Designing a nanobody against a DUF5666 domain-containing protein

The target is a DUF5666 domain-containing protein from the Terrabacteria group, possibly a single domain of it: MLPAQASDRDAAPVGRMTVEGSDIICRGVVVARGPNLIVVLDTGETRIIIIISATTRFHGFRASWAALQANDRVVIVGQANGDGTVAAREVQVIGVSR

The starting binder is a nanobody, numbered sequentially along its chain: QVQLVESGGGLVQAGGSLRLSCAASGFVSSIRMTHWYRQAPGKEREWVAAIFTGSGSAHYADSVKGRFTISRDNAKNTVYLQMNSLKPEDTAVYYCNVDVQLSRDEKKSYWGQGTQVTVSS

Computed backbone of the complex, before any changes:
Amino acid sequence: MLPAQASDRDAAPVGRMTVEGSDIICRGVVVARGPNLIVVLDTGETRIIIIISATTRFHGFRASWAALQANDRVVIVGQANGDGTVAAREVQVIGVSR
Amino acid sequence: QVQLVESGGGLVQAGGSLRLSCAASGFVSSIRMTHWYRQAPGKEREWVAAIFTGSGSAHYADSVKGRFTISRDNAKNTVYLQMNSLKPEDTAVYYCNVDVQLSRDEKKSYWGQGTQVTVSS
């Protein structure tokens, strides 16, 4: 089977991946939340499930898990889990809507 | 390129159960995730649940966790939403939606036509 002819940048949903340290950088809009997760919609219409833990740090326009809202624009830094989700280390809220 | 058909909606009393189906056809080998959304009259569309095609990992919105279960039959390319302990607030048109990875640079999503769920008190 031929490997995909996609460019290296297609592995990042909304931004670039940092190869060193296996960091995943995701940028998009929060479209949903569950008990310990958010769903982020990137510009390519891909939904990314971001897992939130007690160690996840929040920055920017919203400084806590409780303050995070639907339609917030975020940058997530974290690591890929084996199941397709991203474990968030940092959530930076870069935009909010009314 | 991917067609989705929802079914299983209907009228049910509060406390009851329904099972929705989302049958996918066309270029199904590229489906990465399947989502359920719902939209009540006069309200914004709301994400409900999602399942990854490969790992089978399932995830839920706060409002349905513990009551709804998403699952997938890979042989039939069909995703189910089992809805238990239904409440009038669950009344909506339910849509399935898929994330498709066509190539490293090509990503698409596709929506079904929706199926109505009505929960009477």

Every structure and every effect on binding described here comes from computation, not from measurement.

What does Arg32Ser, in the binder's CDR1 loop, do to the starting design? It is predicted to diminish binding sharply. Arg32 hydrogen-bonds to the backbone of the target's Arg47, and with serine the model finds no reliable way to place the binder. Serine is probably too short to reach that strand of the target. The starting design remains the running best.

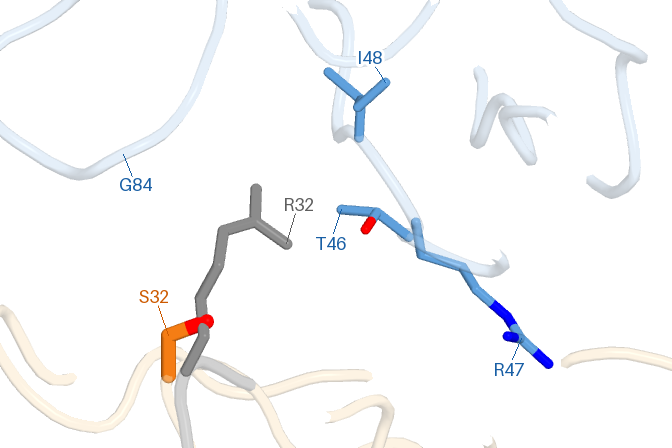
Arg32Ser overlaid on the earlier pose near the target's Thr46, Arg47 and Ile48, with the old side chain gray, the new one orange and target residues blue. Here and below, any dashes link polar atoms that lie close in one sampled model; only those that persist from model to model count as bonds in the text.

How does the binder fare with Val100Leu in CDR3? Computed binding goes up a great deal. Neither valine nor leucine makes lasting contact with the target, so the contacts do not explain the gain. Leucine may support a favorable shape of the loop, but that is conjecture. The substitution is carried forward in the new running best.

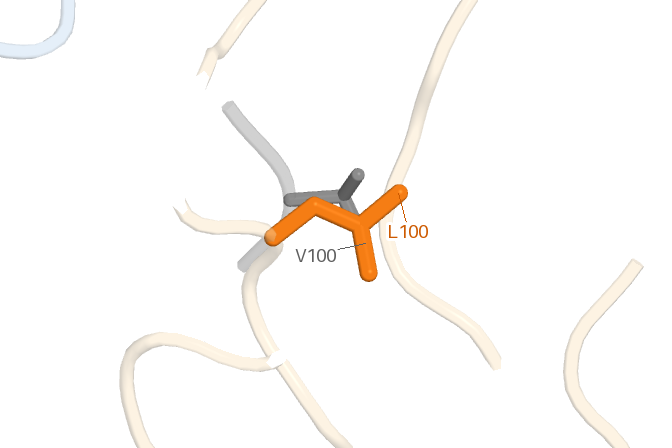
Val100Leu, with no target residue close enough to be drawn.

What happens with Ser109Gly, further along CDR3? The design is far less likely to bind, by the model, and is dropped. Ser109 only grazes the target's Arg47, yet the glycine version has no dependable pose. So light a contact hardly accounts for the loss; glycine's extra backbone freedom may loosen the loop.

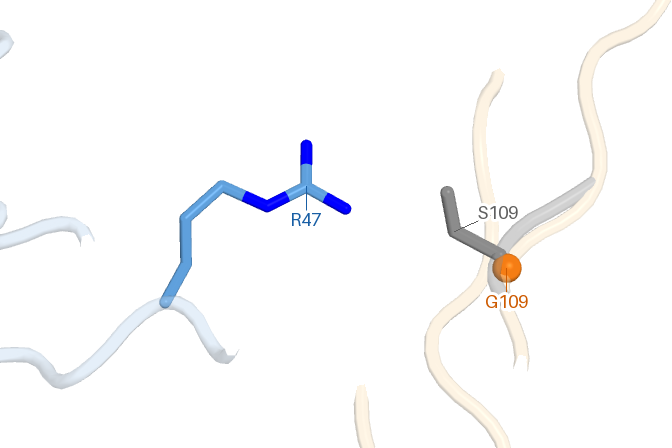
Ser109Gly overlaid on the earlier pose beside the target's Arg47.

What is the effect of Phe52Tyr in CDR2? Predicted binding stays about the same. Both rings rest against the target's Ile49, Gly84 and Thr85. Tyrosine adds hydrogen bonds to the backbone of Ile49 and Gly84, and the binder's His35 gains one to Arg47. These bring no net benefit, perhaps because polar groups must give up bonds to water to form them. The running best keeps Phe52.

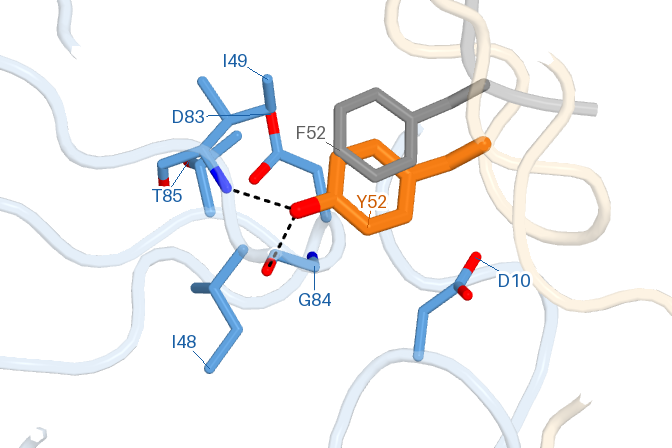
Phe52Tyr with the target's Ile49, Gly84, Thr85 and neighboring residues.

How does Asp99His in CDR3 turn out? It is expected to hurt badly. Asp99 lies against the target's Arg47 and forms a salt bridge with it, whereas the histidine design cannot be docked with confidence. A bulkier, mostly neutral ring is presumably a poor replacement for a small negative group beside an arginine. Asp99 stays.

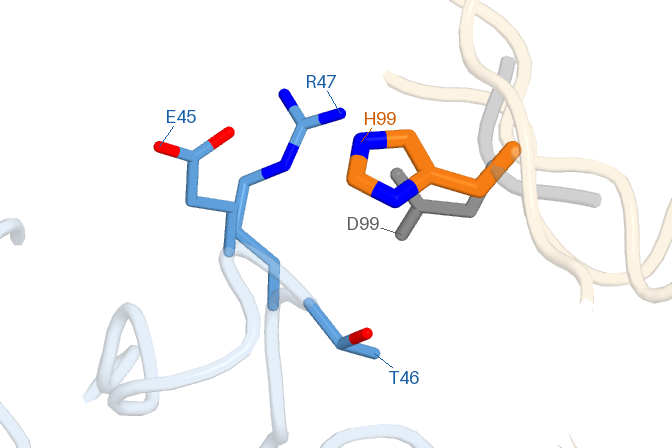
Asp99His overlaid on the earlier pose by the target's Glu45, Thr46 and Arg47.

What follows from Phe52Asn in CDR2? Computed binding falls steeply, and the running best is unchanged. Phenylalanine covers the target's Ile49, Gly84 and Thr85, but with asparagine the binder's placement becomes uncertain. Since tyrosine is tolerated here, the likely problem is the loss of a broad ring, whose surface a small amide cannot supply.

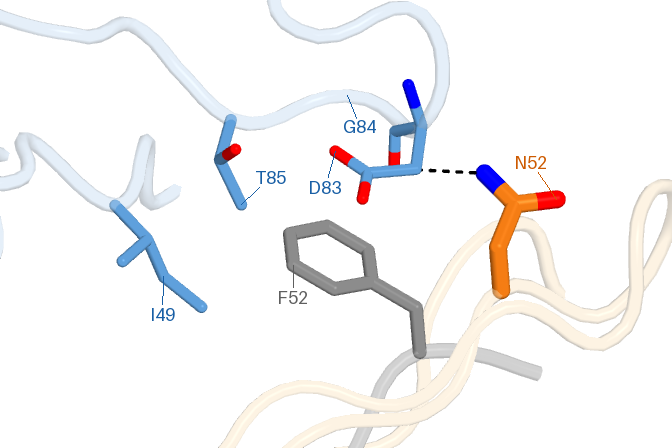
Phe52Asn near the target's Ile49, Asp83, Gly84 and Thr85.

What does Ser103Ile in CDR3 do? The model sees essentially no change in binding. Neither residue stays in touch with the target, so the added hydrophobic bulk seems to have nothing to settle against. The substitution is not kept.

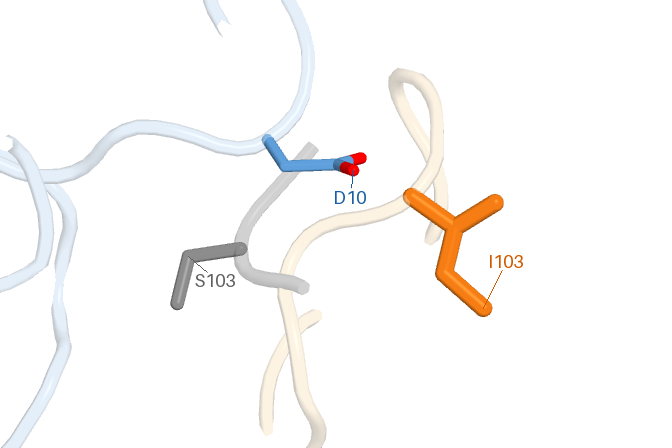
Ser103Ile and the target's Asp10, with the earlier binder overlaid on the new pose.

How does Ser55Lys in CDR2 compare with the running best? It is predicted to diminish binding. Ser55 sits against the target's Asp83 and hydrogen-bonds to its backbone. Lysine still touches Asp83 but trades that bond for one to the backbone of Gly82, which it also lies against, while its own backbone bonds to Asp10. Despite the acidic neighbors, it forms no salt bridge. The short serine appears to fit this target loop better and is retained.

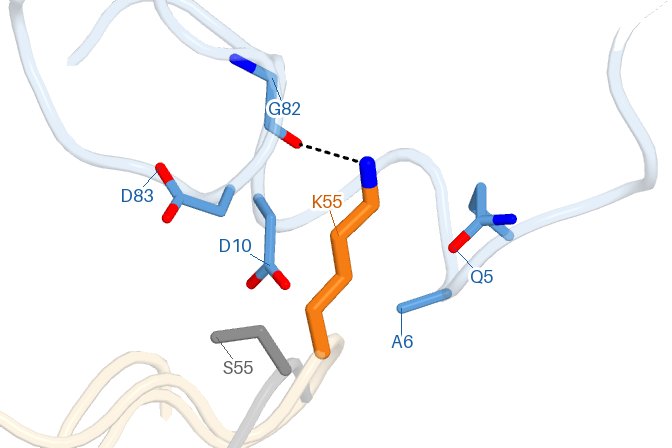
Ser55Lys among the target's Asp10, Gly82 and Asp83.

What comes of Asp99Glu in CDR3? This design is less likely to bind, by the model. Glutamate preserves the salt bridge with the target's Arg47 and hydrogen-bonds to that residue's backbone, but it leans on Thr46 where aspartate leans on Arg47. The charge is the same, so the extra methylene group probably makes the fit less comfortable. The running best keeps aspartate.

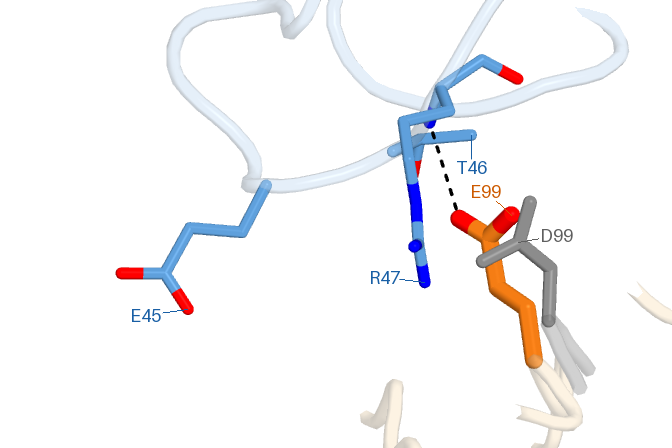
Asp99Glu beside the target's Glu45, Thr46 and Arg47.

What happens when CDR1 carries Arg32Glu? The substitution is expected to hurt severely and is discarded. In the running best, Arg32 touches the target's Val14 and hydrogen-bonds to the backbone of Arg47; with glutamate, no trustworthy complex emerges. As serine also fares poorly, charge reversal need not be the whole cause. The position seems to depend on arginine's long reach and its hydrogen-bond donors.

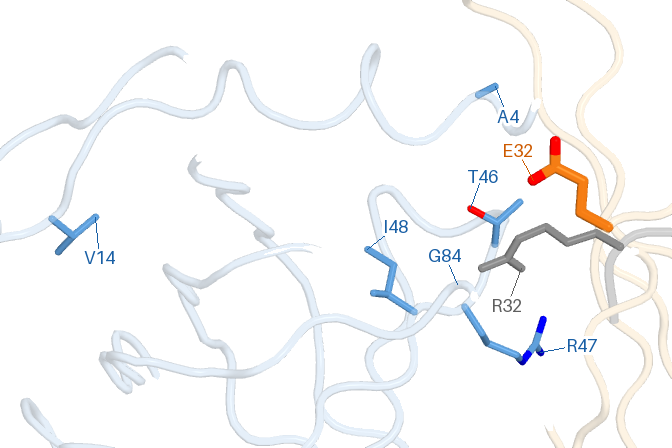
Arg32Glu near the target's Val14, Thr46 and Arg47.

How does the binder respond to Asn97Val, at the base of CDR3? Computed binding goes up. Asn97 hydrogen-bonds to the target's Arg47, which valine merely brushes. Elsewhere, the binder's Tyr37 now packs against Arg47, Asp99 meets Thr46, and Lys107 forms a salt bridge with the target's Asp42. Giving up the hydrogen bond may let the surrounding side chains settle more favorably. This design, with Val97 and Leu100, becomes the running best.

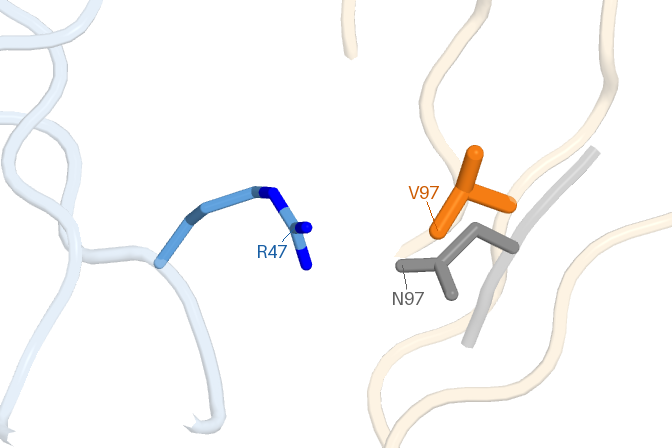
Asn97Val next to the target's Arg47.

What does Asp99Glu do now that Val97 is in place? It is predicted to diminish binding greatly. Both acids form the salt bridge with the target's Arg47 and bond to its backbone, but glutamate lies against Arg47 while aspartate now lies against Thr46. That small difference does not explain so large a drop. Glutamate loses in both backgrounds, whichever residue it leans on, which suggests that side-chain length matters alongside charge. Asp99 is retained.

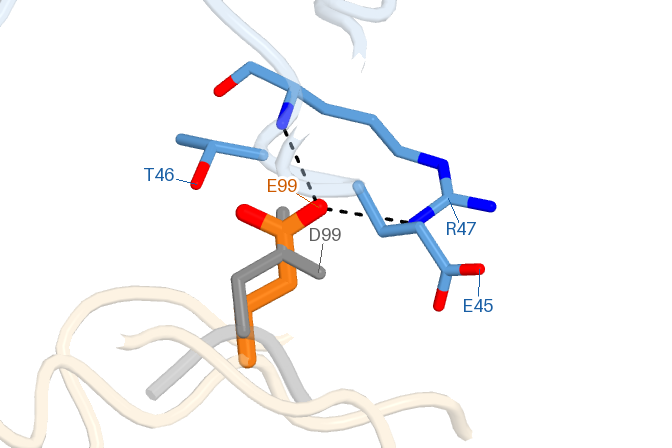
Asp99Glu in the Val97 background, with the target's Glu45, Thr46 and Arg47.

What is the result of Met33Trp in CDR1? Computed binding goes down by a wide margin. Met33 nestles against the target's Arg47 and Ile49. Tryptophan keeps Ile49 but spreads onto Gly84 and Thr85, and the binder's pose changes. Phe52 loses Ile49 and Thr85 and meets Asp83, and Arg32 loses its bond to the Arg47 backbone, although Ser109 gains a hydrogen bond to Arg47. The large ring apparently crowds Phe52 out of its place, and the running best keeps the slimmer methionine.

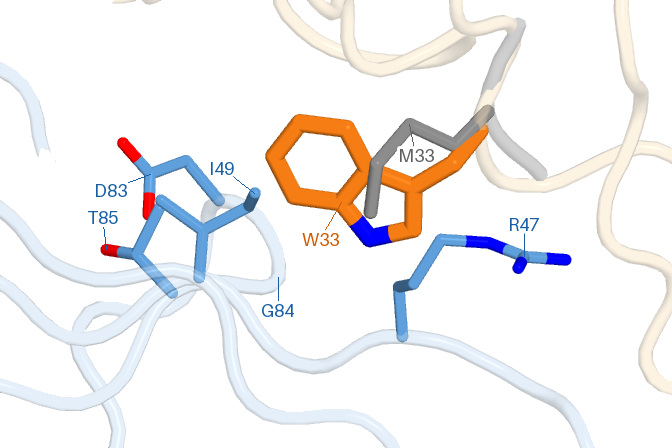
Met33Trp with the target's Arg47, Ile49, Asp83, Gly84 and Thr85.

How does Lys107Gln in CDR3 fare? It is predicted to boost binding. Lysine's salt bridge with the target's Asp42 disappears, and glutamine instead rests on Gly15 and Thr46. The binder's Arg32 and Gln101 come into contact with Val14, and Arg32 also hydrogen-bonds to Thr46. Meanwhile Asp99 leaves Thr46, and Ser109 loses a bond to the backbone of Glu45. A closer fit around Val14, Gly15 and Thr46 seems to outweigh these losses. Gln107 joins Val97 and Leu100 in the running best.

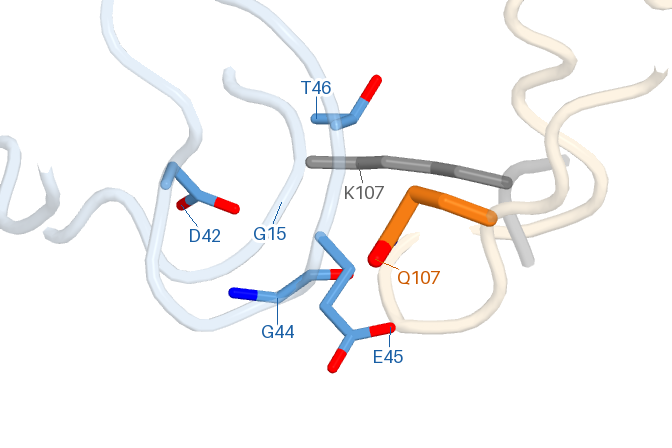
Lys107Gln among the target's Gly15, Asp42 and Thr46.

What about Ser30Gly in CDR1? It is expected to hurt. Serine makes only glancing contact with the target's Arg9, and glycine has no persistent contact at all. The binder's Gln107 also loses touch with Gly15, so a more flexible CDR1 may disturb the fit beyond the substituted position. Ser30 stays.

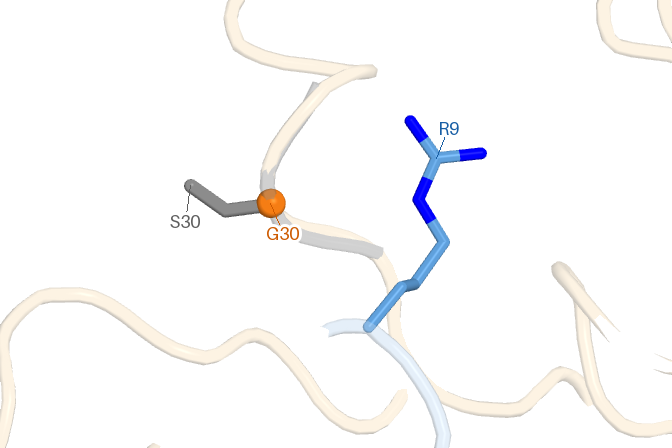
Ser30Gly beside the target's Arg9.

How does Phe52Ile in CDR2 compare? The design is much less likely to bind, by the model, and is set aside. Phe52 now touches the target's Asp10 as well as Ile49, Gly84 and Thr85, but isoleucine leaves the binder without a convincing pose. Hydrophobic character alone seems insufficient. Taken with the tyrosine and asparagine designs, this points to a need for a flat aromatic ring.

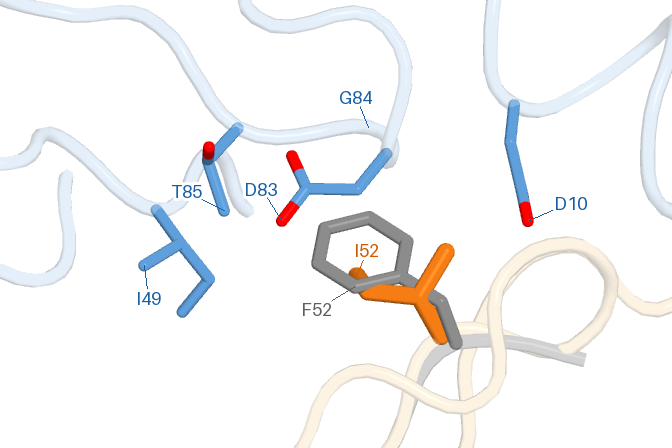
Phe52Ile overlaid on the earlier pose near the target's Asp10, Ile49, Gly84 and Thr85.

What does Gln107Leu in CDR3 bring? Computed binding drops sharply. Gln107 lies against the target's Gly15 and Thr46, and the leucine design yields no credible placement. Lysine and glutamine are both unbranched near the backbone with polar tips, so this site may be ill suited to a wholly nonpolar, forked side chain. The running best keeps glutamine.

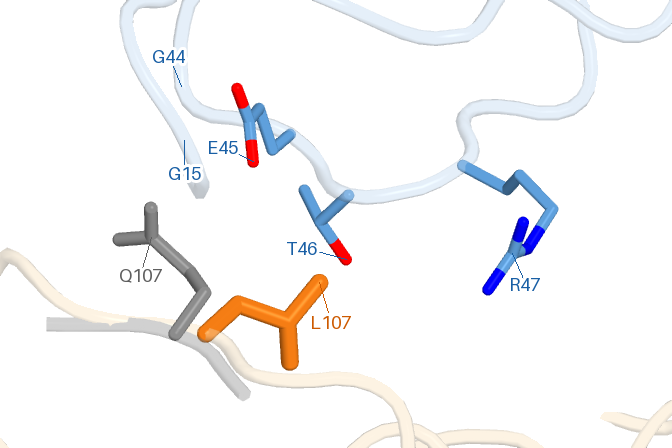
Gln107Leu overlaid on the earlier pose by the target's Gly15, Glu45 and Thr46.

What happens with Gln101Ser in CDR3? It is predicted to diminish binding. Glutamine rests on the target's Val14, while serine touches Arg9 instead. The binder's Ser55 gains a hydrogen bond to Asp10, but Gln107 loses Gly15 and Thr46, and Ser109 loses a hydrogen bond to Arg47. The longer side chain probably helps hold CDR3 against the target, and the substitution is not kept.

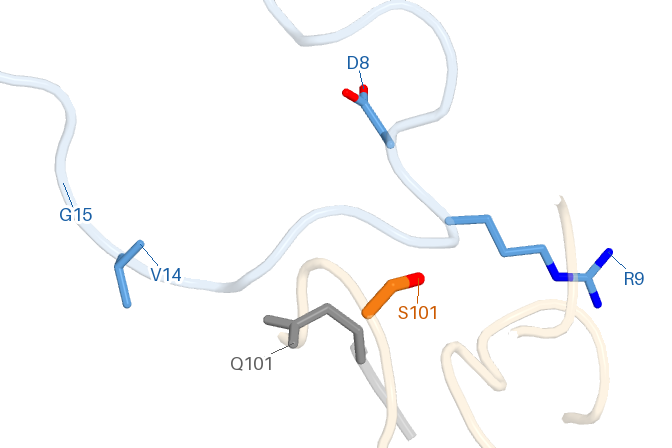
Gln101Ser near the target's Arg9, Val14 and Gly15.

The best design overall carries Asn97Val, Val100Leu and Lys107Gln, all in CDR3. It is far more likely to bind than the starting design, by the model, and its interface is predicted with confidence.

Its sequence is: QVQLVESGGGLVQAGGSLRLSCAASGFVSSIRMTHWYRQAPGKEREWVAAIFTGSGSAHYADSVKGRFTISRDNAKNTVYLQMNSLKPEDTAVYYCVVDLQLSRDEQKSYWGQGTQVTVSS

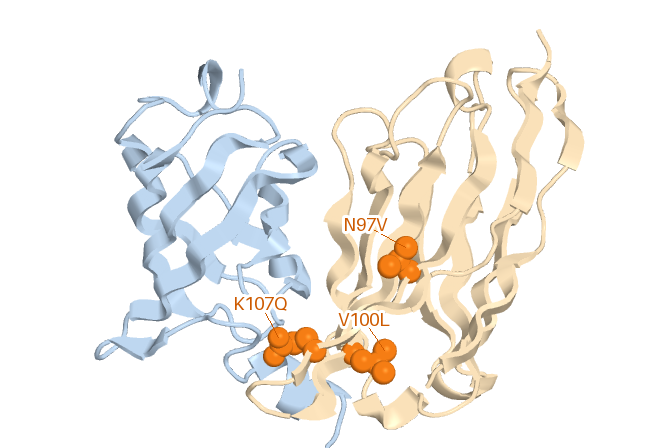
The whole final complex, with the target pale blue, the binder pale orange and the side chains that differ from the start shown as orange spheres.

The predictions favor a binder built around the target's Arg47. They call for a short acid at binder position 99 to form the salt bridge and an arginine at 32 to reach the Arg47 backbone and Thr46. His35, Tyr37 and Ser109 also meet Arg47, and beside them valine does better than asparagine at 97.

Over the target's Ile49, Gly84 and Thr85, the model prefers phenylalanine or tyrosine at binder position 52, with methionine at 33 leaving it room and a small serine at 55 beside Asp83. Along the target's Val14, Gly15 and Thr46, it favors glutamines at 101 and 107. Leucine at 100 is strongly favored despite making no steady contact. The binder's Trp47 and His59 cover a largely hydrophobic patch around the target's Leu37, and its Ser57, Asp62 and Lys65 add further contacts, though none of these positions is tested by substitution.

The predictions argue against replacing Arg32 with serine or glutamate, lengthening or neutralizing Asp99, removing the ring at 52, adding bulk at 33 or 55, shortening Gln101, placing leucine at 107, and putting glycine at 30 or 109. Against this target, the fit of neighboring side chains appears to matter more to computed binding than simply adding a hydrogen bond or salt bridge.